Side-chain edits in a minibinder against a Tumebacillus cytosolic protein

The target was a cytosolic protein from Tumebacillus.

Target sequence: MELNTHQELMKVREFLKQYAIIVYTGSPLDDIVLMDLELEDLYEDKHLEASEYTKFKLALRRAYSELENGRQR

Starting binder sequence: SNKLSAAEVAALSPPQRLLYETLQQLQRYAEEQGLSLEEALRRTQPGARYVKLPGMKKLVTKRSLRRLVKEVEAQ

Structure prediction before any mutation:
Amino acid sequence: MELNTHQELMKVREFLKQYAIIVYTGSPLDDIVLMDLELEDLYEDKHLEASEYTKFKLALRRAYSELENGRQR
Amino acid sequence: SNKLSAAEVAALSPPQRLLYETLQQLQRYAEEQGLSLEEALRRTQPGARYVKLPGMKKLVTKRSLRRLVKEVEAQ
Repeated sequence: MELNTHQELMKVREFLKQYAIIVYTGSPLDDIVLMDLELEDLYEDKHLEASEYTKFKLALRRAYSELENGRQR
Repeated sequence: SNKLSAAEVAALSPPQRLLYETLQQLQRYAEEQGLSLEEALRRTQPGARYVKLPGMKKLVTKRSLRRLVKEVEAQ
């Protein structure tokens, strides 16, 4: 996974950690899916602005795509 | 009902696709038991934050699934 994608993914993990949400299932792809669902719940509860939510959603999408495309080639 | 076409499913993001598939499985369970979706969800792993329905391989947040169930039942 590229360094920039990794750094942006870590920002999402750090944000979720502020709400005591720690997602480590043993599968990075499964982790990203659960993080996306948790982020959406926080957004619906008004814990972040739309611009920041959009940035975090894009970070998760990039990380998922890079990990999925990089698997076993 | 709440069934999407194959093209619509293919357009969903991975998290949304997992939620949709989990909802479909929950609906089959509800129909088999004669329950509403909300009642079926309430029986699913009470108190757990993340749930995996029988026949599914991956977890979803129970709260996201509950929100989706409420949206479907409100319509």

All structures and binding effects described here came from computation rather than experiment.

1. The first step changed binder Gln16 to Leu and Tyr50 to Ala, giving a far poorer predicted binder than the starting design, which remained the baseline. Gln16, in helix 2, had hydrogen-bonded to target Glu40, while the loop residue Tyr50 had rested against target Leu34 and Glu38 and hydrogen-bonded to the latter. The variant could not be placed reliably on the target. Neither new side chain can form a hydrogen bond, and alanine lacks the ring's packing surface, but the loss could not be apportioned between the edits.

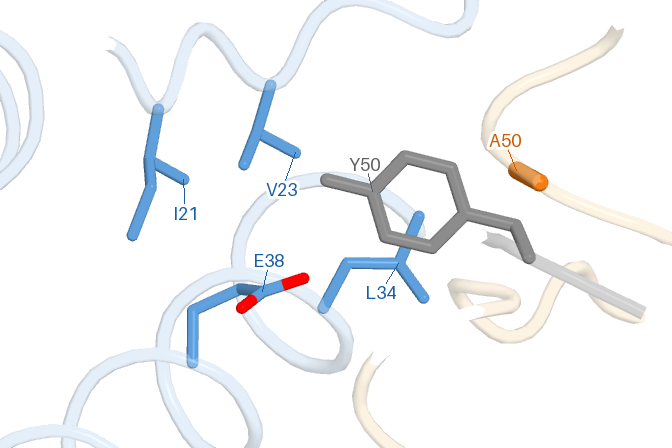
Binder Tyr50 to Ala, with the old side chain in gray, the new one in orange, and target Ile21, Val23, Leu34 and Glu38 in blue. These views use one predicted model apiece and draw its polar contacts as dashes; some don't hold up in repeat predictions, and the text doesn't count them.

2. Ser64 to Leu, in binder helix 4, was strongly disfavored by the calculation. The serine had made a hydrogen bond to target Asp41, and no dependable binding arrangement emerged with leucine. A bulky nonpolar group probably suited this site poorly, since it would crowd the carboxylate while offering it no polar partner.

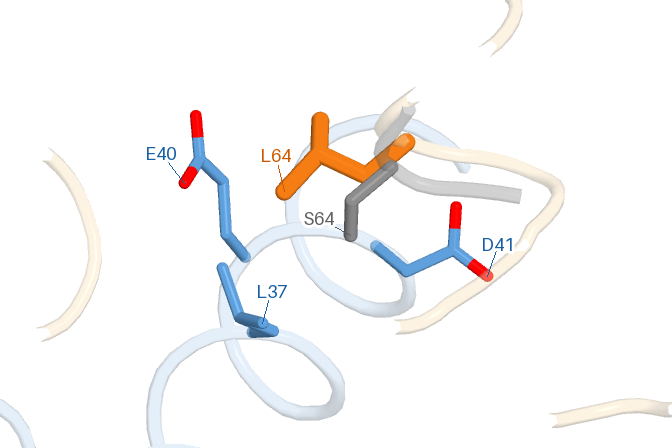
Binder Ser64 to Leu, with target Leu37, Glu40 and Asp41.

3. Changing binder Arg49 to Tyr produced a design far inferior by the score. From its loop, the arginine had formed a salt bridge with target Glu38. The modelled complex was too uncertain to assign contacts to tyrosine, but the loss of a positive charge beside that glutamate was a plausible cause.

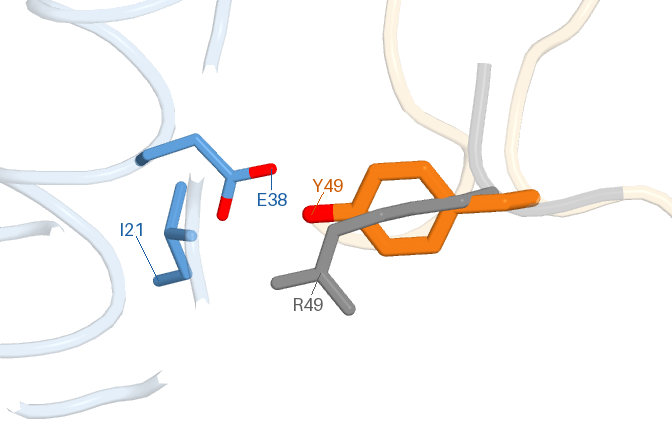
Binder Arg49 to Tyr, overlaid on the baseline pose, with target Ile21 and Glu38.

4. Lys58 to Ser gave a better predicted binder, which became the baseline. The binder's loop lysine had lain against target Asp30 and formed a salt bridge with it, whereas serine made a hydrogen bond to the same residue. Elsewhere, binder Leu19 lost its contact with target Leu37. These contacts did not readily explain the gain, although a short side chain may cost less to hold in place than a flexible lysine.

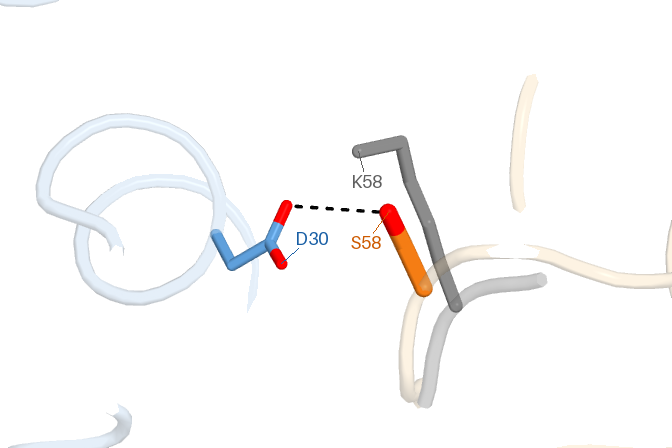
Binder Lys58 to Ser, beside target Asp30.

5. The binder edits Gln27 to Lys and Leu59 to Pro were together superior by the score, and both were carried forward. Position 27, in helix 2, had no persistent contact with the target in either form. Leu59 had packed against target Leu34, and proline reached both Leu34 and Asp30. Binder Arg67 also traded a salt bridge with target Glu40 for one with Glu44. Proline may have stiffened the loop while supplying a compact nonpolar surface, though this step did not isolate its effect.

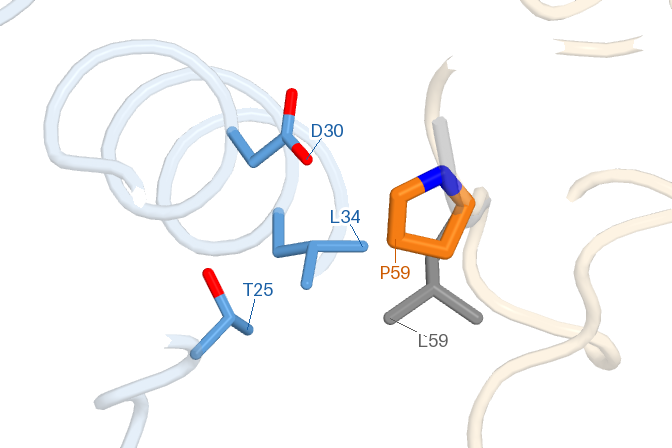
Binder Leu59 to Pro, with target Thr25, Asp30 and Leu34.

6. The calculation heavily disfavored Leu19 to His in binder helix 2. In the current baseline Leu19 again sat against target Leu37, but histidine only grazed that residue, and binder Pro15 lost its contact with it too. The polar ring was presumably a poor substitute for an aliphatic side chain at this hydrophobic spot.

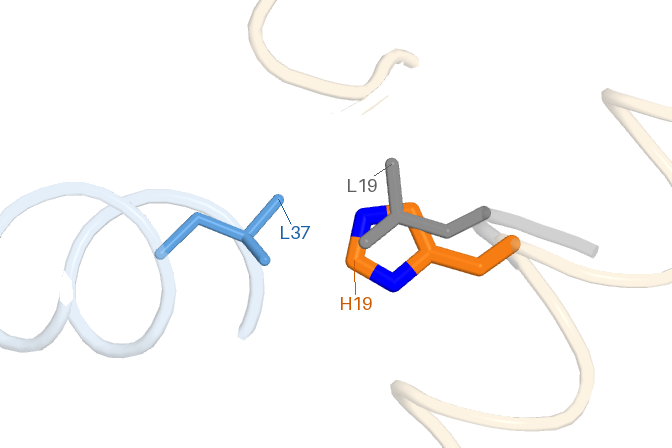
Binder Leu19 to His, beside target Leu37.

7. Pro59 to Lys made a much poorer predicted binder and was not retained. The binder's proline had covered target Asp30 and Leu34, while lysine made only marginal contact with Leu34. No salt bridge to the nearby aspartate appeared, suggesting that close fit or loop shape mattered more here than complementary charge.

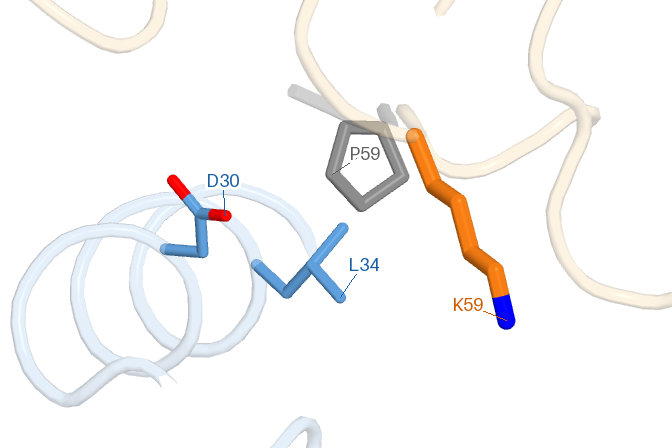
Binder Pro59 to Lys, with target Asp30 and Leu34.

8. Reverting binder Ser58 to Lys while changing Thr61 to Ser left the design markedly inferior by the score. Ser58 had hydrogen-bonded to target Asp30, and Thr61, in the same loop, had nestled against target Leu37 and Glu38. The variant's position on the target was unresolved. Lysine had already fared worse than serine in step 4, so losing threonine's methyl group may have added to the penalty but could not be blamed alone.

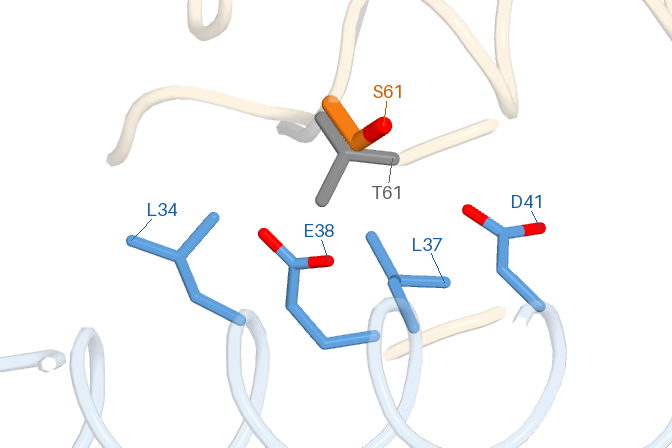
Binder Thr61 to Ser, overlaid on the baseline pose, with target Leu34, Leu37, Glu38 and Asp41.

9. Binder Leu18 to Ala with Arg63 to Lys was favored by the calculation, and the pair entered the baseline. Position 18 only brushed target Val33, before and after. In helix 4, Arg63 had leaned on target Asp41 and formed a salt bridge with Asp45; lysine kept these interactions and added a salt bridge to Asp41. Binder Lys52 gained a salt bridge with target Asp30, while Ser58 lost its hydrogen bond there and binder Pro15 lost contact with target Val33. Better charge pairing may have produced the gain, but neither edit was tested alone.

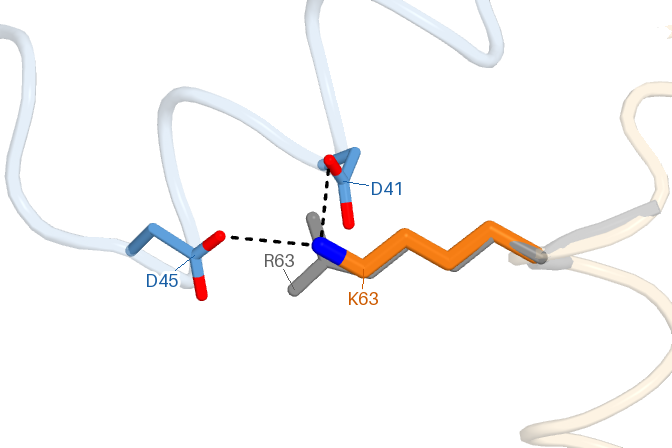
Binder Arg63 to Lys, with target Asp41 and Asp45.

10. With binder Pro59 changed to Gly, the design was far inferior by the score. Proline's packing against target Asp30 and Leu34 gave way to faint contact with Asp30 and Val33, and binder Tyr50 no longer packed against target Glu38. Glycine has no side chain and frees the backbone, so the result, like that of step 7, suggested a need for nonpolar packing and a well-defined loop.

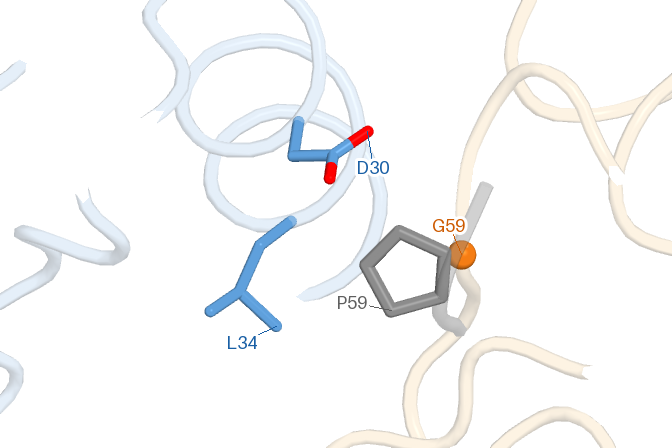
Binder Pro59 to Gly, with target Asp30 and Leu34.

11. Combining Pro14 to Tyr with Pro59 to Lys yielded a poorer predicted binder. Pro14, in binder helix 2, had contacted only target Tyr64, whereas tyrosine spread across target Ile32, Val33, Asp36, Arg61 and Tyr64 and hydrogen-bonded to Asp36. Binder Lys59 packed against target Leu34 but not Asp30, which also lost its salt bridge with binder Lys52. The broader contact may have partly offset the lysine, which had been very costly in step 7, although that comparison involved a different baseline.

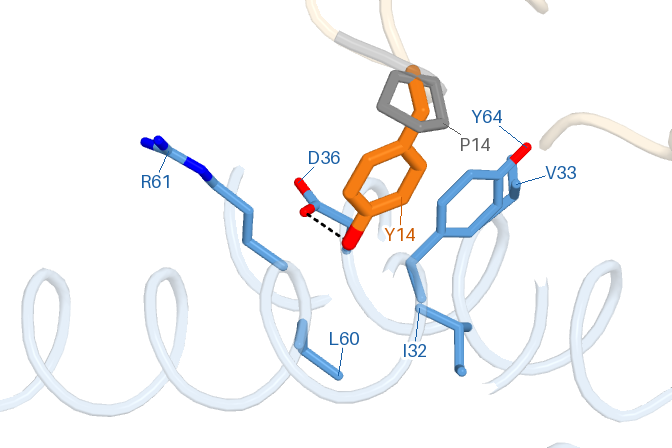
Binder Pro14 to Tyr, with target Ile32, Val33, Asp36, Leu60, Arg61 and Tyr64.

12. Binder Tyr50 to Phe was sharply disfavored by the calculation. The ring still lay against target Leu34, but both the hydrogen bond and the packing with target Glu38 disappeared. Because the edit removed only a hydroxyl group, it pointed to that group's bond with the carboxylate as an important anchor.

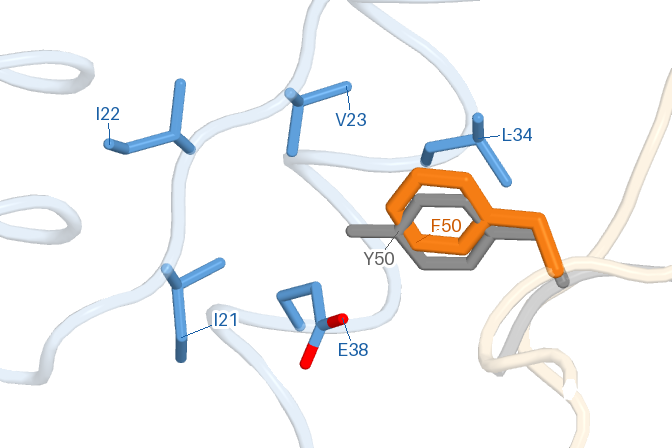
Binder Tyr50 to Phe, with target Ile21, Ile22, Val23, Leu34 and Glu38.

13. Pro14 to Ile together with Pro59 to Lys gave a far poorer predicted binder. Binder Ile14 extended beyond target Tyr64 to Ile32, Asp36, Leu60 and Arg61, with a backbone hydrogen bond to Asp36, while binder Lys59 again packed only against target Leu34. The binder shifted, bringing its Leu4 against target Tyr43 and Ala50, with a backbone hydrogen bond to Tyr43. Binder Pro15 came away from target Asp36 and Leu37, and binder Leu19 from Leu37. The new contacts apparently did not compensate for those lost, though the lysine obscured isoleucine's own effect.

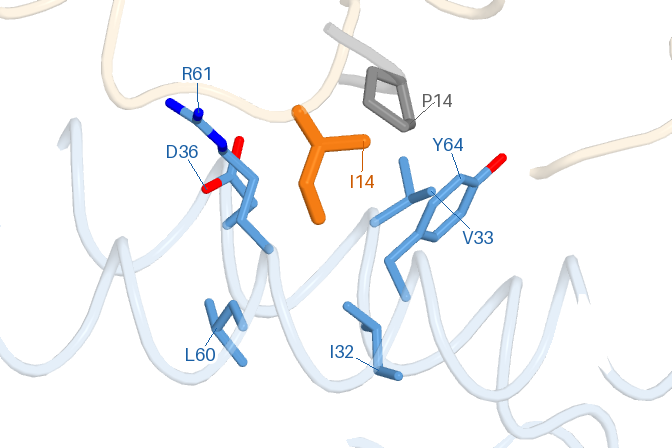
Binder Pro14 to Ile, with target Ile32, Val33, Asp36, Leu60, Arg61 and Tyr64.

14. Arg67 to Met, in binder helix 4, was about equal by the score, and the baseline kept arginine. Its salt bridge with target Asp41 vanished, and methionine found no lasting partner. The bridge may have been dispensable because binder Lys63 also paired with Asp41. Binder Tyr50 lost its packing against target Glu38 as well, hinting that the hydrogen bond had been the more serious loss in step 12.

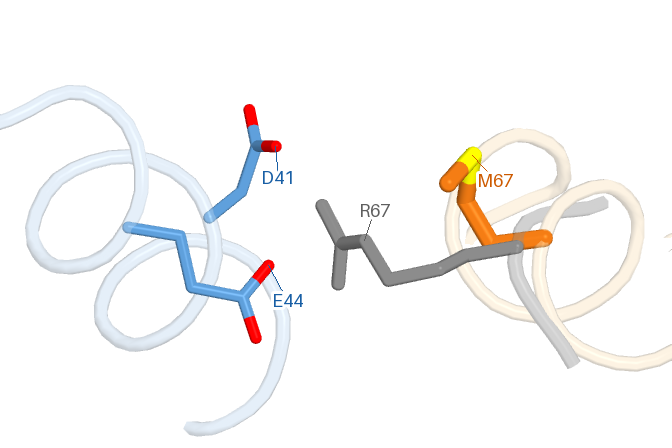
Binder Arg67 to Met, with target Asp41 and Glu44.

15. The calculation strongly disfavored the binder edits Leu19 to Phe and Arg67 to Glu in combination. The original residues had packed against target Leu37 and paired with target Asp41, respectively, and the variant gave no trustworthy model of the complex. Since neutral methionine had been tolerated at position 67, the missing salt bridge was an unlikely sole cause. Repulsion from target Asp41 and Glu44, an oversized ring beside Leu37, or both could have been responsible.

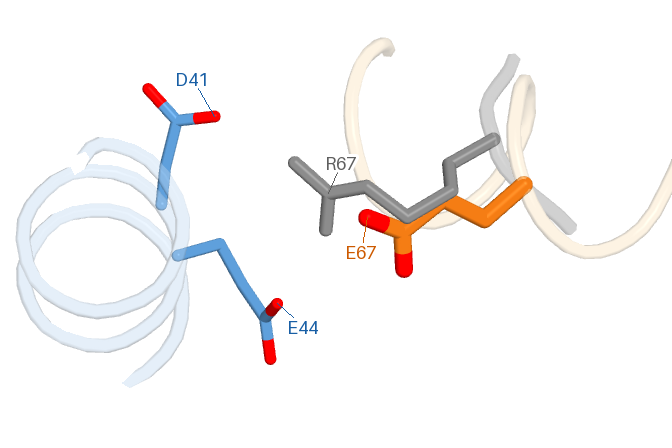
Binder Arg67 to Glu, overlaid on the baseline pose, with target Asp41 and Glu44.

16. Binder Arg49 to Gly with Tyr50 to Phe proved greatly inferior by the score. These edits removed the groups that had formed a salt bridge and a hydrogen bond with target Glu38, and no clear binding mode was found. The outcome agreed with steps 3 and 12, where replacing either residue alone had been very costly.

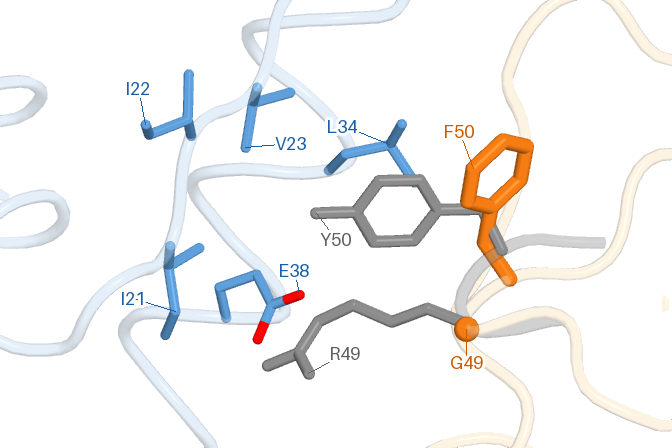
Binder Arg49 to Gly and Tyr50 to Phe, overlaid on the baseline pose, with target Ile21, Ile22, Val23, Leu34 and Glu38.

The best design was the baseline established in step 9, carrying Leu18 to Ala, Gln27 to Lys, Lys58 to Ser, Leu59 to Pro and Arg63 to Lys. It was a far better predicted binder than the starting design, and its interface was modelled with confidence.

Final binder sequence: SNKLSAAEVAALSPPQRALYETLQQLKRYAEEQGLSLEEALRRTQPGARYVKLPGMKSPVTKKSLRRLVKEVEAQ

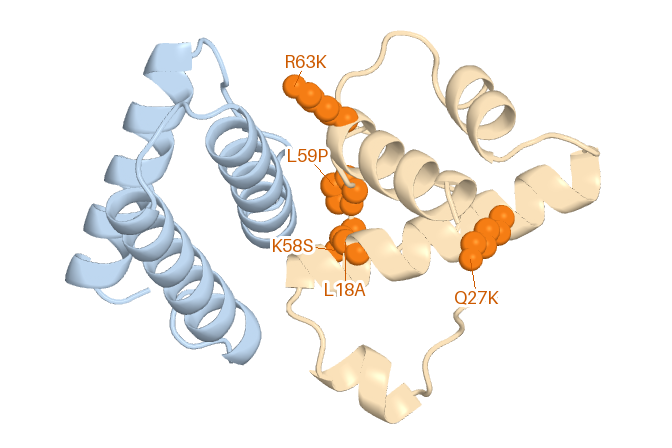
The whole final complex, with the target in pale blue, the binder in pale orange and the side chains that differ from the start as orange spheres.

Overall, the predictions favored a binder that covered the target's helical Leu34 and Leu37 with nonpolar groups and met the surrounding acidic residues with positive charges or hydrogen-bond donors. On the binder, Pro15, Leu19, Val60 and Thr61 covered target Leu37, while Tyr50 and a compact, rigid Pro59 covered target Leu34. Target Glu38 appeared to need both the charge of binder Arg49 and the hydroxyl of Tyr50. Binder Lys63 paired with target Asp41 and Asp45, and binder Lys52 with target Asp30. Small, polar serine was preferred to lysine at binder position 58 and to leucine at 64, whereas position 67 tolerated a neutral methionine.

The predictions argued against removing either polar partner of target Glu38, and against histidine at binder position 19, lysine or glycine at 59, and leucine at 64. Glutamate at 67, phenylalanine at 19 and serine at 61 were suspect, but were seen only alongside other edits. Larger residues at binder position 14 widened the contact without a net predicted gain, although both were tested only with the unfavorable Lys59.